# Side-chain replacements in a minibinder against YdaF

The target was the bacterial ribosomal N-acetyltransferase YdaF.

Target sequence: MEQKRINIRPAKASELTEVHALVTSNNEWTKYNGPYFSYSHPTLEQFKASFFQRLLSGTELQLITADDIPIGTVNCYWECEETRWLEAGVVIYDANYWGQGIAALAVSLWVSYLFATKEIERVGLTTWSGNPRMMSLASKLGFQQEARLRKVRYFEGEYYDSIKYGVLRSEWEG

Starting binder sequence: DPVLEKYIAELVVRFARSFFSYFKKQGQKPTDEQIRSELKMYMNLQGVAFDITDEELDRLKKEFQ

Folding the sequences together gives this model.
């Protein structure tokens, strides 16, 4: 049986080089970043000073692990902190773990964490119509589609939409 | 942290070059709100929490738009 235990957690300080390699060793995951997000592969020094500090803290960025092996991250950022507008995200860097419901489980754990630890009434998720897996994830988790900006993402000869989802605390905890 | 500050500056420039080049090719000008929102998403992807100031945004637009 190939059931693996999926968890989220902060990084351990000893995991610096392993996590850096996870994020920088493969570009397949970057194909879903959209038409103008040129992902920059950080040096180990840059990574240690930025992404990894947030992973050590764990309040805005956590590892997704499969049997304690790092495979991805969940994240959040303030679209506007003063109005408590929080957005969440997920990346599975290792393509061998795609298509198995892992991202949905990780986001579910992460949204619960965000509601438990932050004074917010909503968690948002922004994606685009070129990323059907993320759209399906949002729908499966009970996020409401709140906006669809049609044909605002031109990419490789096609027009795509920007799509915003949200879930309320009352919907998640109720 | 000087390493982080320099890295942030590099990321902002990289974003601006890609972002404004995209909009120029489309014959479009992004709004300030679009720039702020997309930059926040980009910086978060790169692992950095960053809010651009009005001053910084004005300079970015003058340089790359």
């Amino acid at each position: 049986m190939e059931q693996k235990r999926i968890n989220i957690r902060p990084a351990k300080a000893s995991e610096l080089t392993e996590v850096h390699a996870l994020v920088t060793s493969n570009n397949e995951w970057t194909k879903y970043n959209g038409p103008y997000f040129s992902y920059s592969h950080p040096t180990l020094e840059q990574f240690k000073a930025s992404f990894f500090q947030r992973l050590l803290s764990g309040t805005e960025l956590q590892l997704i692990t499969a049997d304690d092996i790092p495979i991805g991250t969940v994240n959040c950022y303030w679209e506007c902190e003063e109005t408590r507008w929080l957005e969440a995200g997920v990346v599975i860097y290792d393509a061998n773990y795609w298509g198995q419901g892992i991202a949905a489980l990780a986001v579910s754990l992460w949204v619960s964490y965000l509601f438990a630890t932050k004074e917010i009434e909503r968690v948002g998720l922004t994606t685009w119509s070129g990323n059907p897996r993320m759209m399906s994830l949002a729908s499966k988790l009970g996020f409401q589609q709140e906006a669809r900006l049609r044909k605002v993402r031109y990419f490789e000869g096609e027009y795509y939409d920007s799509i915003k989802y949200g879930v309320l605390r009352s919907e998640w905890e109720g | 942290d000087p390493v982080l500050e320099k890295y942030i500056a590099e990321l902002v420039v990289r974003f601006a070059r890609s972002f404004f080049s995209y909009f120029k090719k489309q014959g479009q000008k992004p709004t300030d709100e679009q720039i702020r929102s997309e930059l926040k998403m980009y910086m978060n992807l790169q692992g950095v929490a960053f809010d651009i100031t009005d001053e910084e945004l004005d300079r970015l637009k003058k340089e790359f738009q």

All structures and effects on binding described here were predicted computationally, and none was measured in the laboratory.

## 1. Ser18 to Ala and Gln26 to Ala

Replacing binder Ser18 and Gln26 with alanine increased predicted affinity over the starting design. Both lay in the first helix, where Ser18 had hydrogen-bonded to the backbone of target Tyr36 and Gln26 had rested against target Tyr154. The alanines only grazed target Tyr36 and Tyr159, respectively, while binder Tyr22 gained a hydrogen bond to the backbone of target Pro35. Smaller, helix-favoring side chains may have let this segment settle better, although neither replacement could be credited alone. This variant became the incumbent, the design on which subsequent replacements were made.

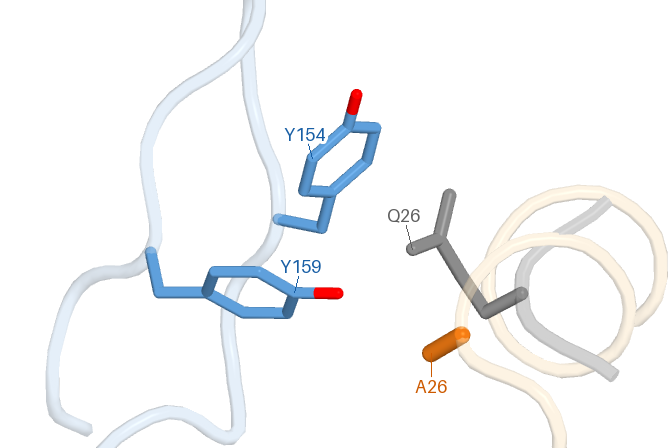
Gln26 to Ala, with the old side chain in gray, the new in orange, and target Tyr154 and Tyr159 in blue. Here and below, any dashes link polar atoms that lie close in one sampled model; the text goes by what most predictions agree on, which may be fewer bonds.

## 2. Met41 to Leu and Gln46 to Leu

Changing binder Met41 and Gln46 to leucine had a neutral predicted effect, and the incumbent stayed. In the second helix, Met41 had reached target Phe37, Tyr77 and Thr126, whereas the shorter, branched leucine retained only Tyr77. Leu46 gave up a hydrogen bond to the backbone of target Ser40 but lay against target Phe37 and Tyr39, so new nonpolar contact may have offset the losses.

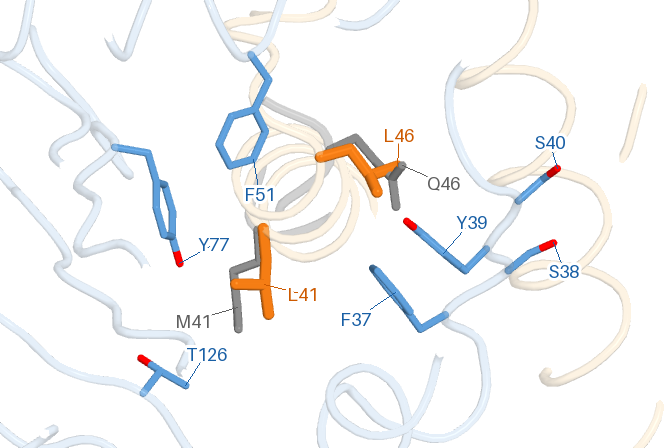
Met41 to Leu and Gln46 to Leu, with target Phe37, Tyr39, Ser40, Tyr77 and Thr126.

## 3. Leu4 to Trp

Binder Leu4 to Trp sharply decreased predicted affinity and was discarded. Leucine had fitted against Ala49 and Ser50 on a target helix. Tryptophan kept only Ser50, and neighboring binder Val3 and Tyr7 lost contact with target Glu45 and Ser50, respectively. The indole was probably too bulky for the helices to sit closely together.

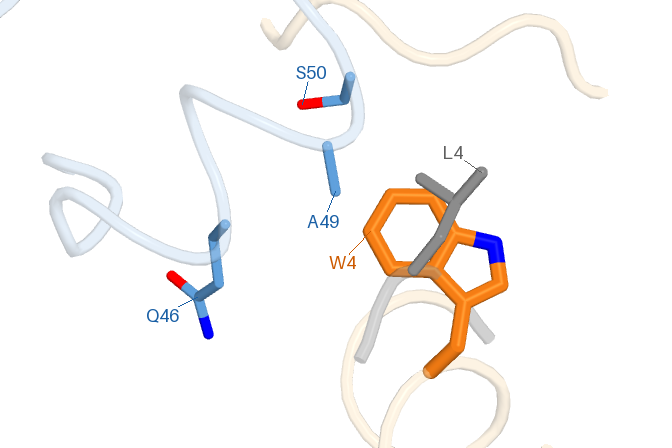
Leu4 to Trp beside target Gln46, Ala49 and Ser50.

## 4. Tyr7 to Gln

The predicted effect of binder Tyr7 to Gln was negative, so tyrosine remained. Its ring had spanned target Pro42, Gln46 and Ser50. Glutamine touched target Gln46 and hydrogen-bonded to Ser50 but missed Pro42, and farther away binder Asn44 lost its bond to target Arg54. New hydrogen bonds apparently could not make up for a broad aromatic surface.

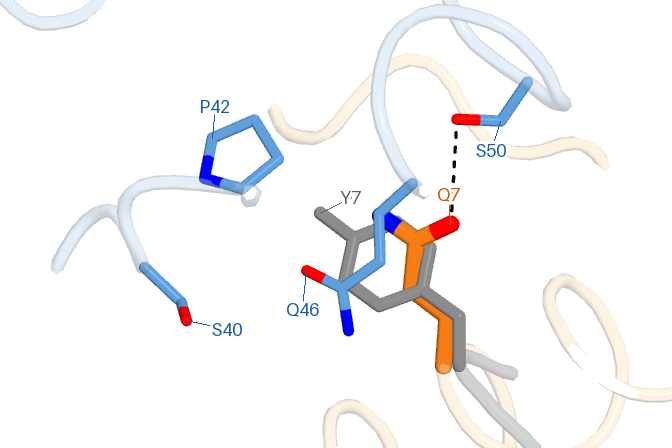
Tyr7 to Gln with target Pro42, Gln46 and Ser50.

## 5. Phe15 to Tyr

Binder Phe15 to Tyr was predicted to be harmless but offered no gain and was not kept. Phenylalanine had leaned on target Phe37, while the more polar tyrosine found no stable partner. Either that contact mattered little, or new bonds from binder Arg14 and Tyr22 to the target backbone compensated.

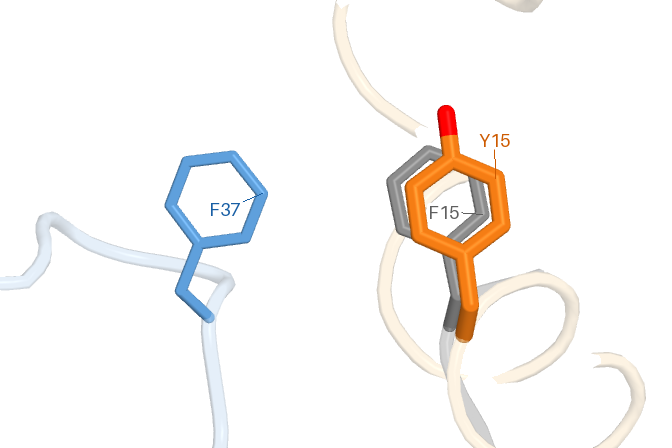
Phe15 to Tyr next to target Phe37.

## 6. Tyr22 to Leu

Predicted affinity hardly moved with binder Tyr22 to Leu, and the incumbent stood. Leucine preserved the packing against target Pro35 and Tyr36 but, lacking a hydroxyl, lost the hydrogen bond to the Pro35 backbone. An aromatic ring therefore seemed dispensable here.

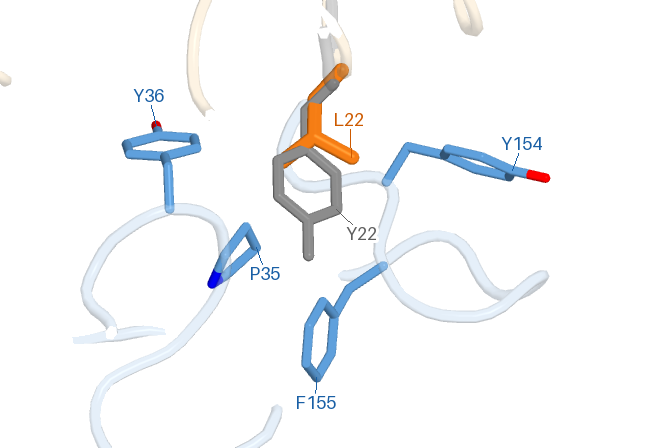
Tyr22 to Leu with target Pro35, Tyr36 and Tyr154.

## 7. Tyr42 to His

Binder Tyr42 to His was neutral in the prediction and was not adopted. Both rings lay against target Phe37, and the other contacts were undisturbed, suggesting that the smaller imidazole supplied enough surface.

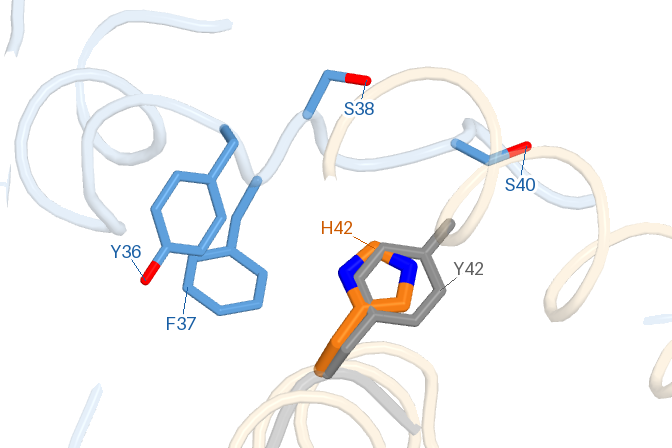
Tyr42 to His near target Tyr36, Phe37 and Ser38.

## 8. Ser37 to Asn

Binder Ser37 to Asn was predicted to be harmful and was rejected. The serine had hydrogen-bonded to Glu79 on a target strand, whereas asparagine merely touched it. Although an amide can also donate hydrogen bonds, the longer side chain presumably placed its donor poorly for this carboxylate.

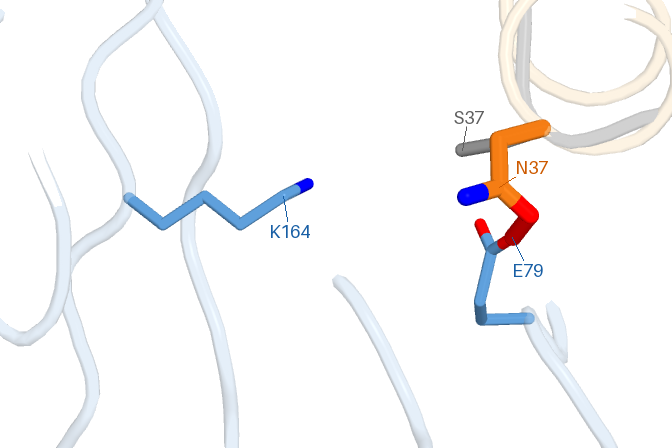
Ser37 to Asn with target Glu79 and Lys164.

## 9. Glu38 to Asp

Binder Glu38 to Asp had a positive predicted effect and entered the incumbent. Aspartate maintained the salt bridge with target Arg153 and the packing against target Tyr36 and Phe37. It also restored a hydrogen bond to Tyr36 that glutamate had made in the starting design but since lost. The shorter acid may have been better placed to serve both polar partners, outweighing the contacts the binder lost with target Pro35 and Asn33.

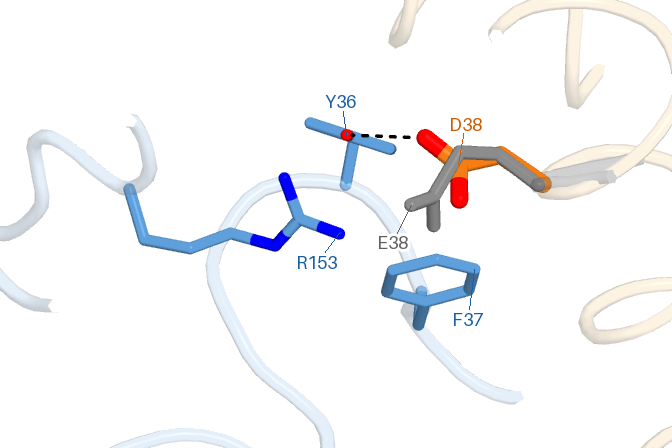
Glu38 to Asp among target Tyr36, Phe37 and Arg153.

## 10. Arg14 to Gln

With binder Arg14 changed to Gln, predicted affinity was about that of the new incumbent, and arginine was retained. Glutamine no longer packed against target Ser40 but still hydrogen-bonded to it, implying that a positive charge was unnecessary.

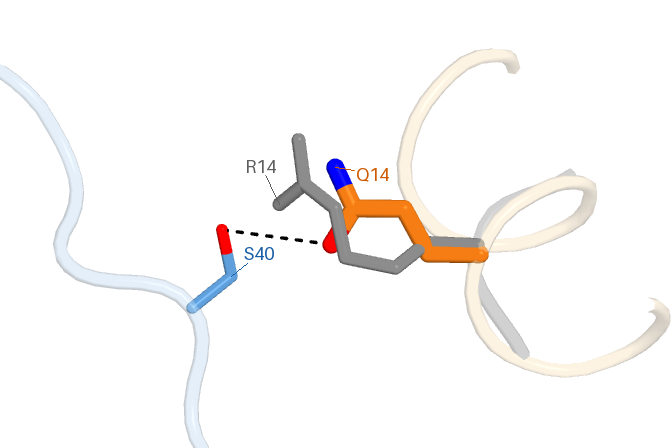
Arg14 to Gln beside target Ser40.

## 11. Phe19 to Arg

Binder Phe19 to Arg made no appreciable difference to predicted binding and was set aside. Arginine lay against target Tyr36, as phenylalanine had, and added a hydrogen bond to it. The cost of partly burying a charge may have cancelled that benefit.

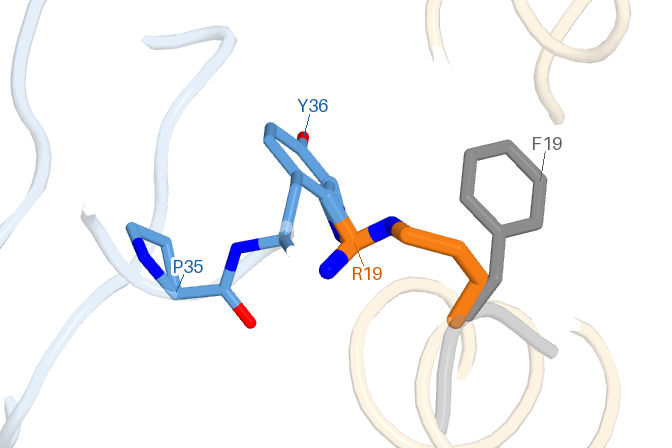
Phe19 to Arg with target Pro35 and Tyr36.

## 12. Gln46 to Ala and Gly47 to Trp

Together, binder Gln46 to Ala and Gly47 to Trp had a strongly negative predicted effect and were dropped. Gln46 had contacted target Tyr39 and Ser40 and bonded to the Ser40 backbone, while Gly47, in the following loop, had skimmed target Ser50, Phe51 and Arg54. The variant could not be placed reliably on the target, so its contacts were unknown. Tryptophan may have crowded the site or strained a loop that needed glycine, but this step did not separate that from the loss of glutamine.

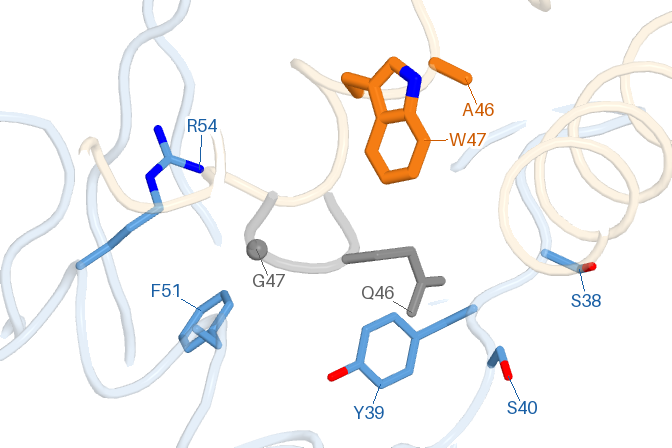
Gln46 to Ala and Gly47 to Trp, overlaid on the incumbent's pose, with target Tyr39, Ser40, Phe51 and Arg54.

## 13. Tyr22 to Asn

Binder Tyr22 to Asn was predicted to be helpful and was carried forward. In the incumbent, tyrosine had touched target Pro35, Tyr36 and Tyr154 and hydrogen-bonded to the Tyr154 backbone. Asparagine kept that bond while packing only against Tyr36. Because leucine had been neutral in step 6, albeit in an earlier incumbent, the advantage may have come from combining smaller size with hydrogen bonding. The contacts alone did not explain it.

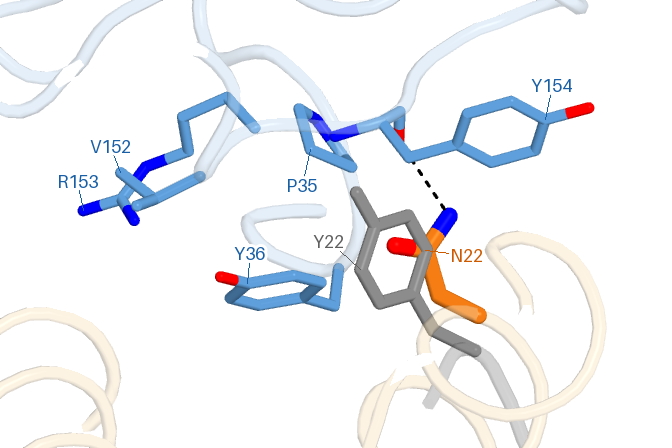
Tyr22 to Asn with target Pro35, Tyr36 and Tyr154.

## 14. Phe23 to Met

Binder Phe23 to Met left predicted affinity essentially unchanged, and the incumbent held. The flexible, nonpolar methionine took over the contact with target Tyr36. Added packing of binder Leu45 and Gln46 against target Tyr39 and Ser40 brought no evident benefit.

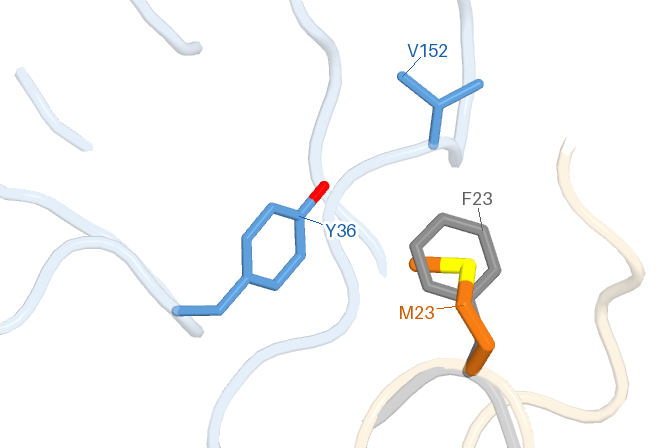
Phe23 to Met near target Tyr36 and Val152.

## 15. Asp1 to Glu and Leu45 to Phe

Combining binder Asp1 to Glu with Leu45 to Phe decreased predicted affinity, and neither was kept. Either acid at position 1 only brushed target Ala49. Leu45 had contacted target Trp29, and phenylalanine extended to Asn33 and Tyr39 as well. However, binder Gln46 lost its bond to the backbone of target Ser38, and binder Leu4 parted from target Ala49. The larger ring may have displaced its neighbors, though its effect was not isolated.

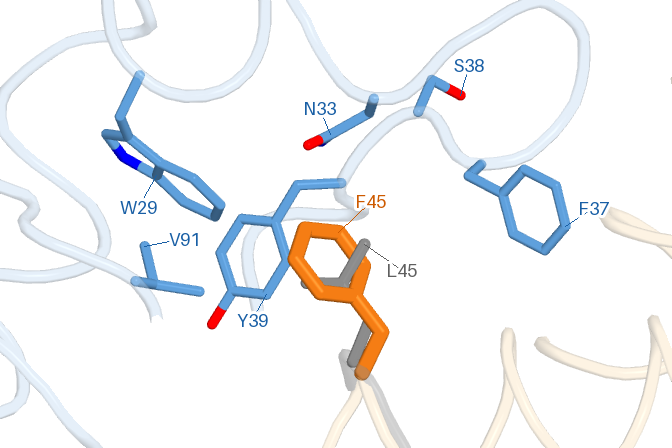
Leu45 to Phe among target Trp29, Asn33 and Tyr39.

## 16. Ala49 to Ser

The predicted effect of binder Ala49 to Ser was negligible, so alanine stayed. This loop residue had only just reached target Arg54, and serine made no lasting contact, consistent with a position at the edge of the interface.

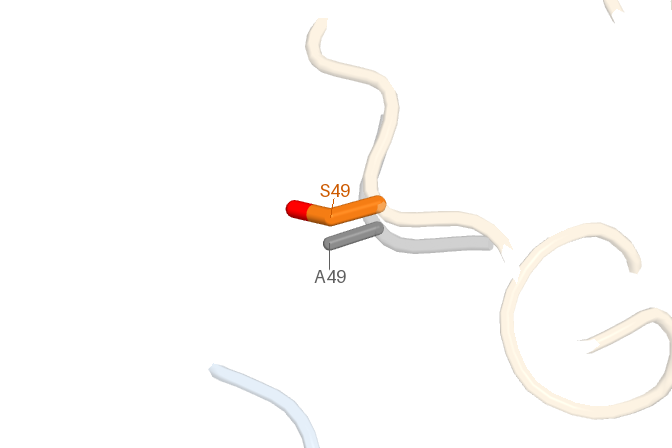
Ala49 to Ser, with no target residue near enough to be drawn.

## The resulting design and the target's preferences

The best design carried Ser18 to Ala, Tyr22 to Asn, Gln26 to Ala and Glu38 to Asp, and its predicted binding was far better than that of the starting design.

Final binder sequence: DPVLEKYIAELVVRFARAFFSNFKKAGQKPTDEQIRSDLKMYMNLQGVAFDITDEELDRLKKEFQ

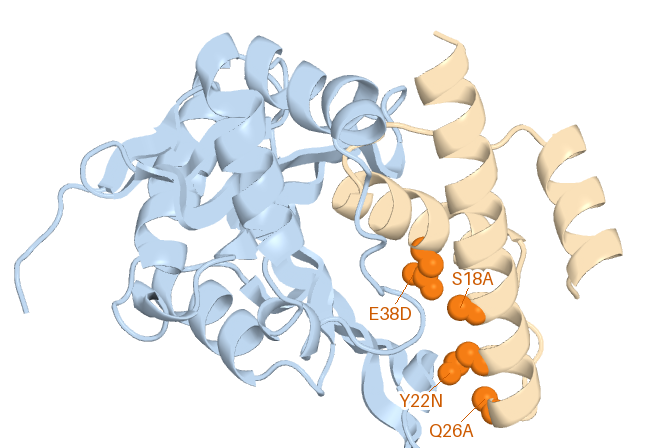
The final complex, with the target in pale blue, the binder in pale orange and the replaced side chains as orange spheres.

The predictions favored a binder that surrounded target Tyr36 and Phe37. Binder Asp38 touched both while pairing with target Arg153, and the short acid was preferred to glutamate. Nearby, compact residues were favored: Asn22, bonded to the backbone of target Tyr154, and alanines at binder positions 18 and 26, tested only together. Binder positions 14, 15, 19, 23 and 42 tolerated the alternatives tried.

Elsewhere, the models favored binder Leu4 and an aromatic Tyr7 against the target helix bearing Ser50, and a small hydroxyl at binder position 37 facing target Glu79. Paired replacements supported, less directly, keeping binder Leu45, Gln46 and Gly47. The changes to avoid were added bulk at position 4 and probably at 45 and 47, loss of the ring at 7, and a longer side chain at 37. Against this target, predicted affinity appeared to depend more on fit than on side-chain size or additional contacts.